A threonine on an exposed strand sits at the heart of this site, with loops of the starting nanobody gathered around it. It belongs to the target, a GyrI-like small molecule binding domain-containing protein from Acinetobacter. All structures and binding verdicts here come from computation, with no experimental measurement behind them.

Target: MQFKTPVTIVGAKPVDFKDDKTGRHYDYVTLYVEMPLDQSQGKNWGNAIEVFKWLDHTNIEKLKTLKAPLKCEMLVEAVSTGKETNLVCLDVYLPQAKPA

Starting nanobody: QVQLVETGGGLVQAGGSLRLSCAASGRTSGINIIAWFRQAPGTEREFVALIFWPGEAFYADSVKGRFVISRDNDKNMAYLQMNSLKSEDTAIYYCGAERRLTSGNLNSADSYDYWGQGTQVTVSS

Numbering runs sequentially along each chain. Mutations are always in the binder, and target residues are labelled as such. Each variant is compared with its parent, the best design so far, and its mutations are kept only if it replaces that parent.

Is the L50→F variant predicted to be the better binder?

Result: No, predicted worse. In CDR2, L50 rests against target T85, and with phenylalanine the complex cannot be placed reliably. A rigid ring may fit this spot less well than leucine.

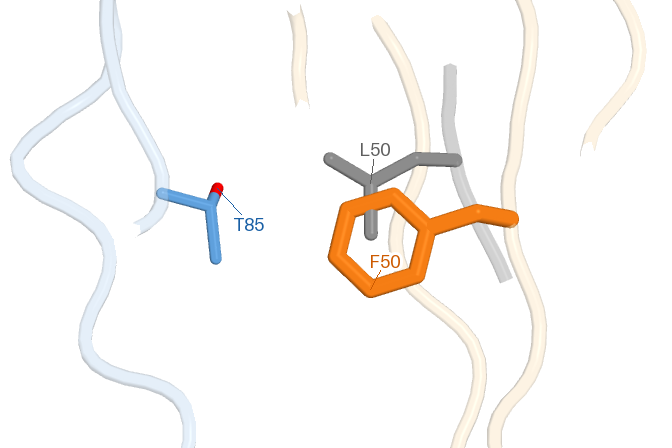
L50→F beside target T85, with the old side chain gray, the new one orange and target residues blue, as in every close-up. Only one of the repeated predictions is pictured each time, with dashes for its possible hydrogen bonds; a bond that most other predictions lack is treated as absent in the text.

Is there any binding benefit from P54→W, L101→I, S103→M and N107→H together?

Result: None; they are a large predicted liability. The parent's P54 covers target M1 and F3, L101 fills a hydrophobic patch, S103 hydrogen-bonds to target E50, and N107 to target K83 and T85. No dependable pose emerges, and the blame cannot be divided.

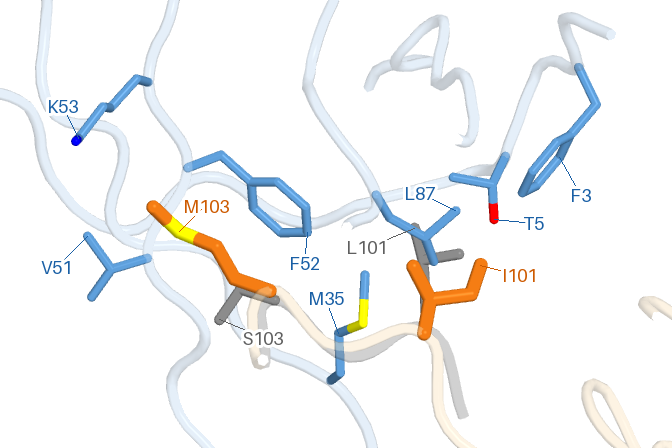
L101→I and S103→M near target F3, M35, F52 and L87.

Does the combination E56→M, N105→H and N107→T leave binding better, worse or the same?

Result: Far worse, by prediction. The original side chains hydrogen-bond to the target backbone at M1, T85 and K83, respectively. Disturbing these bonds together could explain why the variant finds no clear placement.

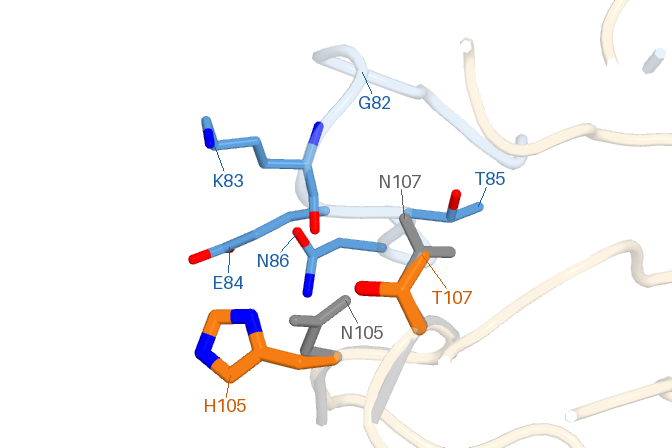
N107→T and N105→H overlaid on the parent's pose, along target G82 to N86.

Is S103→Y expected to give the better binder?

Result: No, it is predicted to be much worse. This CDR3 serine hydrogen-bonds to target E50 through both side chain and backbone, while lying against target F52. Tyrosine alone leaves the pose uncertain, probably because its hydroxyl sits on a ring too large for the space.

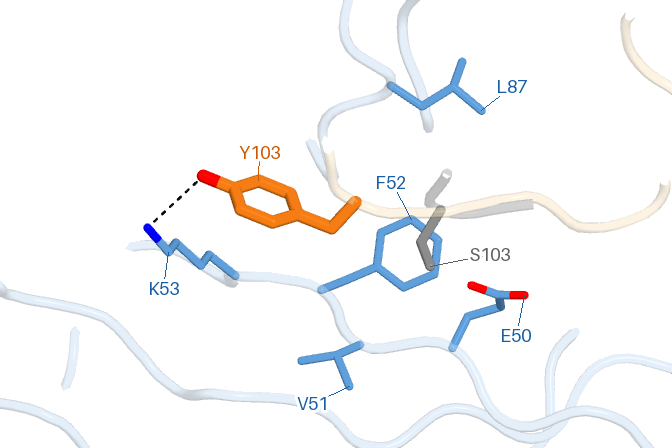
S103→Y near target E50, V51 and F52.

Does binding gain anything from N32→Q, W53→L, F58→V and S103→P?

Result: No, the set is a predicted liability. N32 has no steady contact and W53 only grazes target F3, but F58 lies across target A78, S80 and T85. Valine offers less surface, and proline lacks both serine's hydroxyl and its backbone NH. Either might account for the unresolved pose.

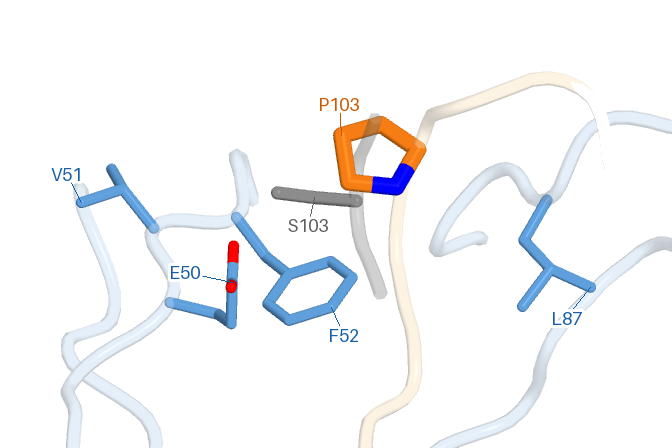
S103→P near target E50, F52 and L87.

Is the L106→S variant better, worse or the same as its parent?

Result: Much worse in predicted binding. L106 in CDR3 pairs its backbone with target T85 and leans its side chain on the same residue. Serine could in principle keep the backbone bond, so the loss of a reliable pose suggests that leucine's nonpolar bulk matters.

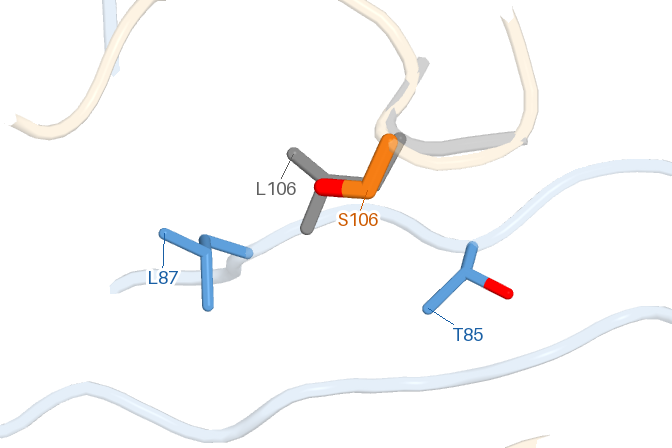
L106→S overlaid on the parent's pose, beside target T85 and L87.

Is the variant with F52→L, L101→I and D113→G predicted to bind better?

Result: Yes, predicted better, and it becomes the parent. Binder F52 packs on target F3, A78 and L87, whereas leucine only brushes F3 and A78. I101 keeps target T5, M35 and L87, exchanging contact with target F52 for F3. Binder L106 now reaches target L87 too.

Glycine at 113 removes a negative charge from beside target D38. Relief of that repulsion is a plausible contribution, though no mutation is tested separately.

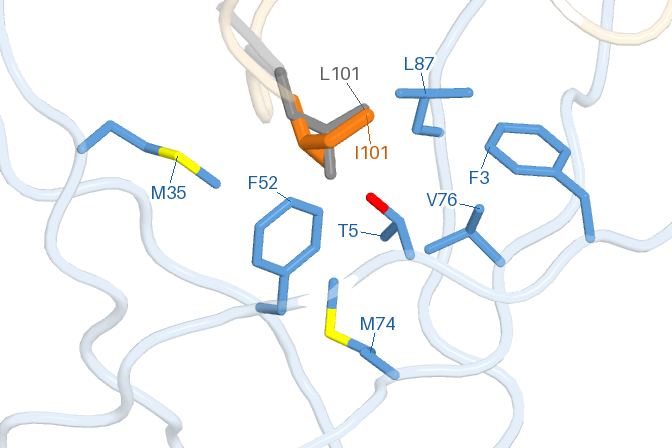
L101→I among target F3, T5, M35, F52 and L87.

Is there any benefit from L50→F in this new parent?

Result: None; it is again a predicted liability. This time the complex is resolved: phenylalanine touches target T85 as leucine does, and binder S103 adds a backbone hydrogen bond to target N86. These contacts do not explain the decline.

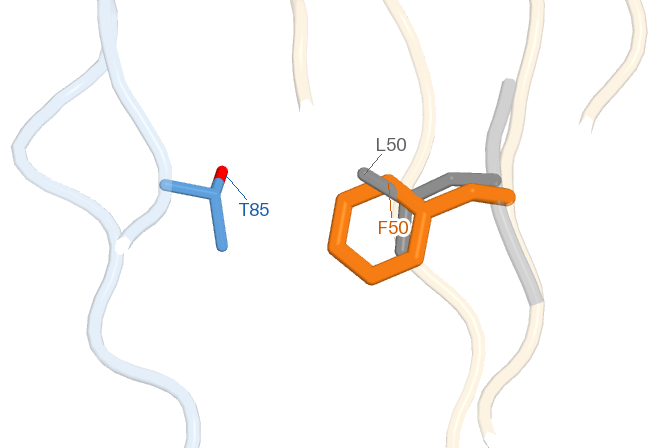
L50→F next to target T85.

Does E98→R make binding better, worse or the same?

Result: Better, as computed, so R98 is carried forward. The CDR3 glutamate has no steady partner, while arginine forms a salt bridge with target E50. Turning a negative charge positive likely suits this acidic area. Meanwhile, binder Y114 shifts its hydrogen bond from target D38 to the backbone of target Q39, and binder Q1 leaves target S40.

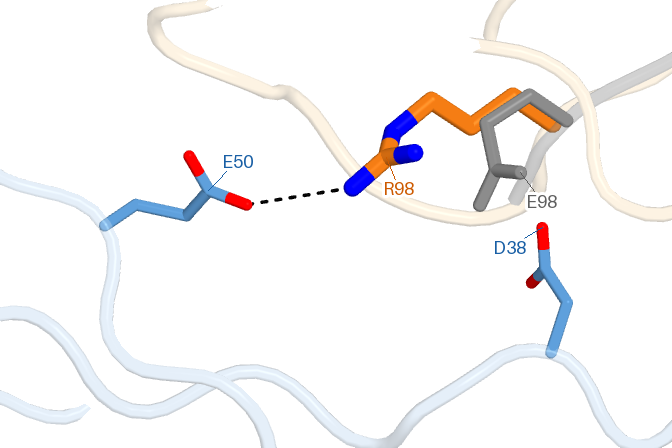
E98→R with target D38 and E50.

Do F58→S, T102→Y, N105→R and L106→N make a better predicted binder?

Result: No, predicted far worse, with no trustworthy pose. F58 and L106 both cover target T85, and polar replacements probably weaken that cover. The hydrogen bonds from T102 to target E50 and from N105 to the target T85 backbone are also put at risk.

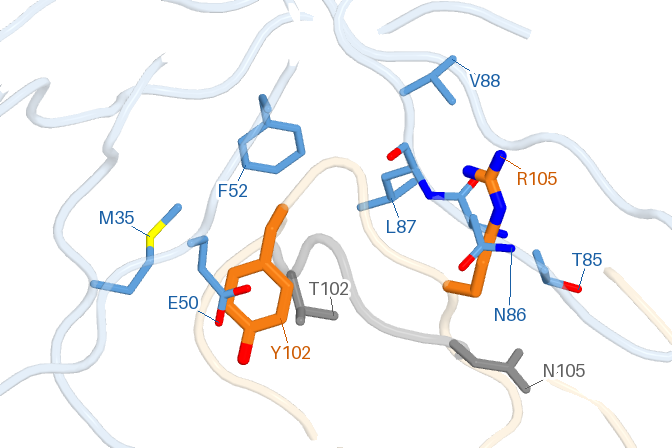
N105→R and T102→Y overlaid on the parent's pose, near target E50, F52, T85 and N86.

Is anything gained from F58→M, R99→V and N105→R?

Result: Nothing; the predicted cost is large. Methionine replaces the flat ring over target A78, S80 and T85, and valine removes a positive charge that skims target D38. Arginine may be too long to reproduce N105's bond to the target backbone. With the placement uncertain, each remains only a suspect.

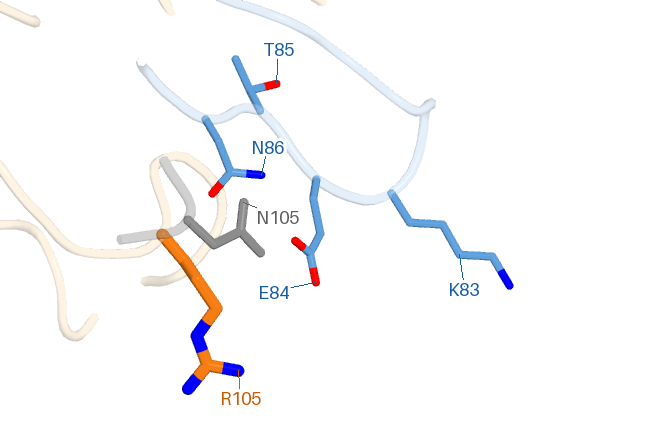
N105→R overlaid on the parent's pose, along target K83 to N86.

How does the variant with L50→H, N105→K and N107→I compare with its parent?

Result: It is predicted to bind far worse. All the original residues touch target T85, and the variant has no settled pose. Isoleucine cannot make N107's side-chain hydrogen bonds, which offers one possible reason among several.

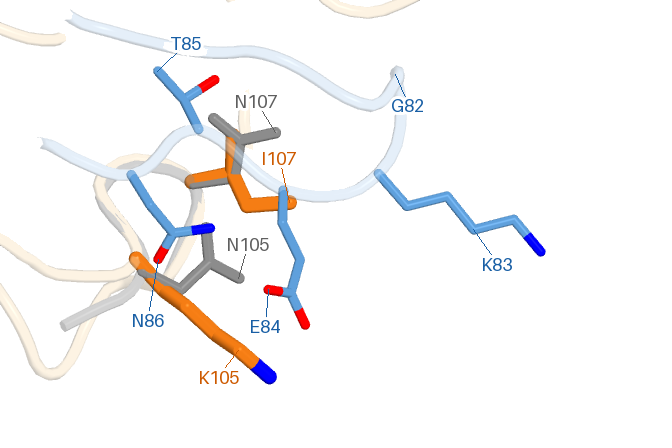
N107→I and N105→K overlaid on the parent's pose, near target K83, E84 and T85.

Are I33→S, E56→I, I101→H and N107→K predicted to improve the binder?

Result: No, predicted much worse. I33 only grazes target L87, but I101 nestles among target F3, T5, M35, F52 and L87, where polar histidine may be unwelcome. The hydrogen bonds of E56 and N107 are also at stake, and no firm pose distinguishes these causes.

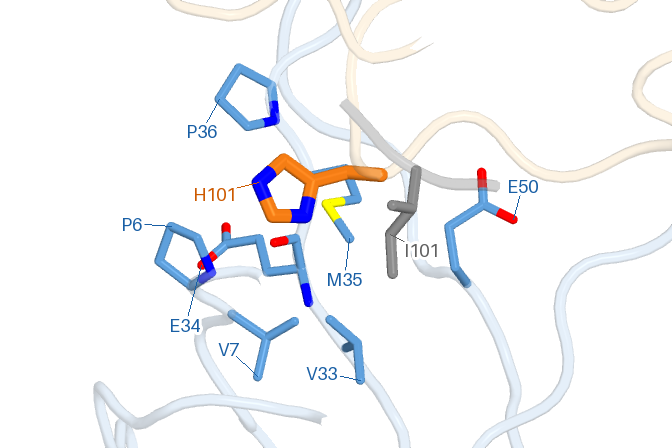
I101→H overlaid on the parent's pose, near target V7, M35, P36 and E50.

Is there any binding benefit from L50→W, F58→I and R99→K?

Result: None; they carry a heavy predicted penalty and give no reliable arrangement. Lysine preserves the charge near target D38, so suspicion falls more on the pair covering target T85. Tryptophan enlarges position 50, where phenylalanine already fares poorly, and isoleucine removes the ring at 58.

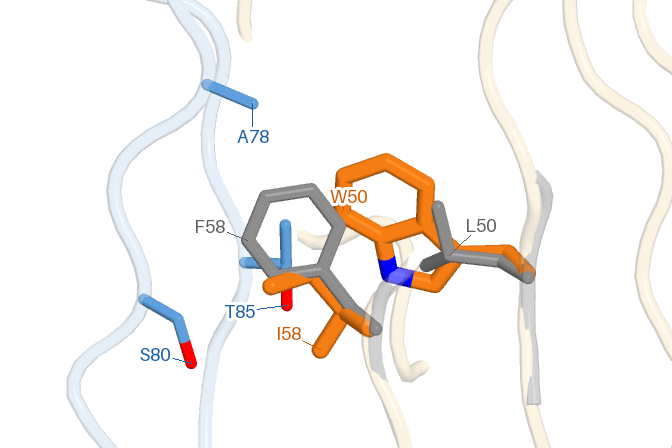
F58→I and L50→W overlaid on the parent's pose, against target A78, S80 and T85.

With N32→Q, I34→V, N107→H and S108→D, is binding better, worse or the same?

Result: Better in prediction, making this the new parent. H107 keeps asparagine's hydrogen bonds to target T85 and the target K83 backbone, and extends its packing from target E84 to K83 and T85. Binder R99 gains a backbone hydrogen bond to target D38. Q32 in CDR1 now brushes target F3 and T5, while positions 34 and 108 still have no steady contact.

The histidine is an appealing explanation, but it is not isolated. Both it and Q32 also appear in earlier losing variants, so their company evidently matters.

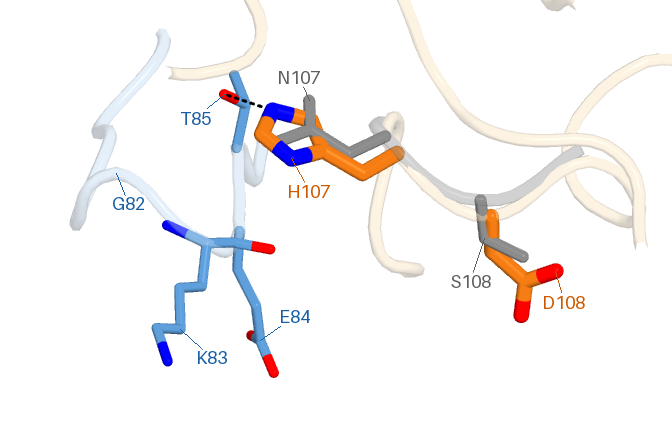
N107→H and S108→D near target G82, K83, E84 and T85.

Is the variant with L52→N, P54→V, R100→A and L106→F expected to bind better?

Result: No, predicted far worse. Binder L52 makes only light contact, but P54 sits on target M1 and F3, R100 on target M35 and P36, and L106 on target T85 and L87. Reshaping so much packing at once may be why no convincing pose remains.

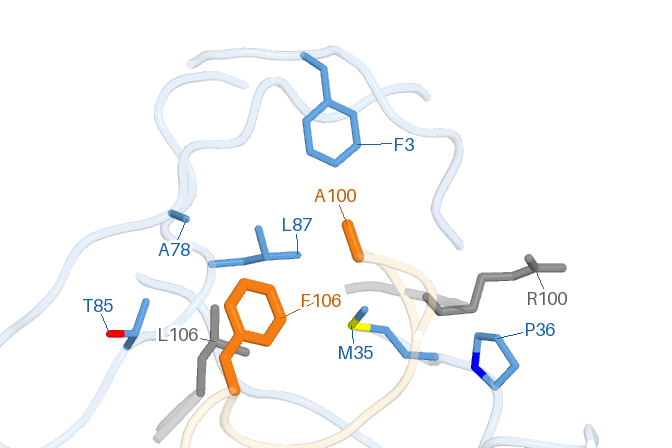
L106→F and R100→A near target M35, P36, T85 and L87.

The best design overall carries N32→Q, I34→V, F52→L, E98→R, L101→I, N107→H, S108→D and D113→G. It is predicted to bind far better than the start, with moderate confidence in the modelled interface.

Final nanobody: QVQLVETGGGLVQAGGSLRLSCAASGRTSGIQIVAWFRQAPGTEREFVALILWPGEAFYADSVKGRFVISRDNDKNMAYLQMNSLKSEDTAIYYCGARRRITSGNLHDADSYGYWGQGTQVTVSS

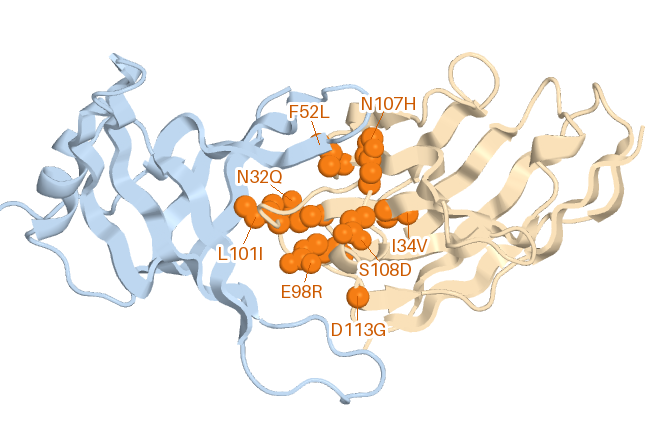
The final complex, with the target pale blue, the binder pale orange and side chains that differ from the start as orange spheres.

The predictions favor a binder whose CDR3 follows the target from K83 to L87, with N105 bonding to the backbone, leucine at 106, and a polar side chain such as histidine at 107. CDR2 completes the cover over target T85 with L50 and F58, while P54 and E56 hold the target's N-terminus. The hydrophobic patch around target F3, M35, F52 and L87 suits a branched aliphatic residue at binder position 101.

Near target E50 and D38, the models favor arginine at 98, small hydroxyl side chains at 102 and 103, and possibly no acid at 113. The clearest things to avoid, each tested alone, are phenylalanine at 50, tyrosine at 103, serine at 106 and a return to glutamate at 98. The other preferences rest on modelled contacts and grouped mutations, and are less certain.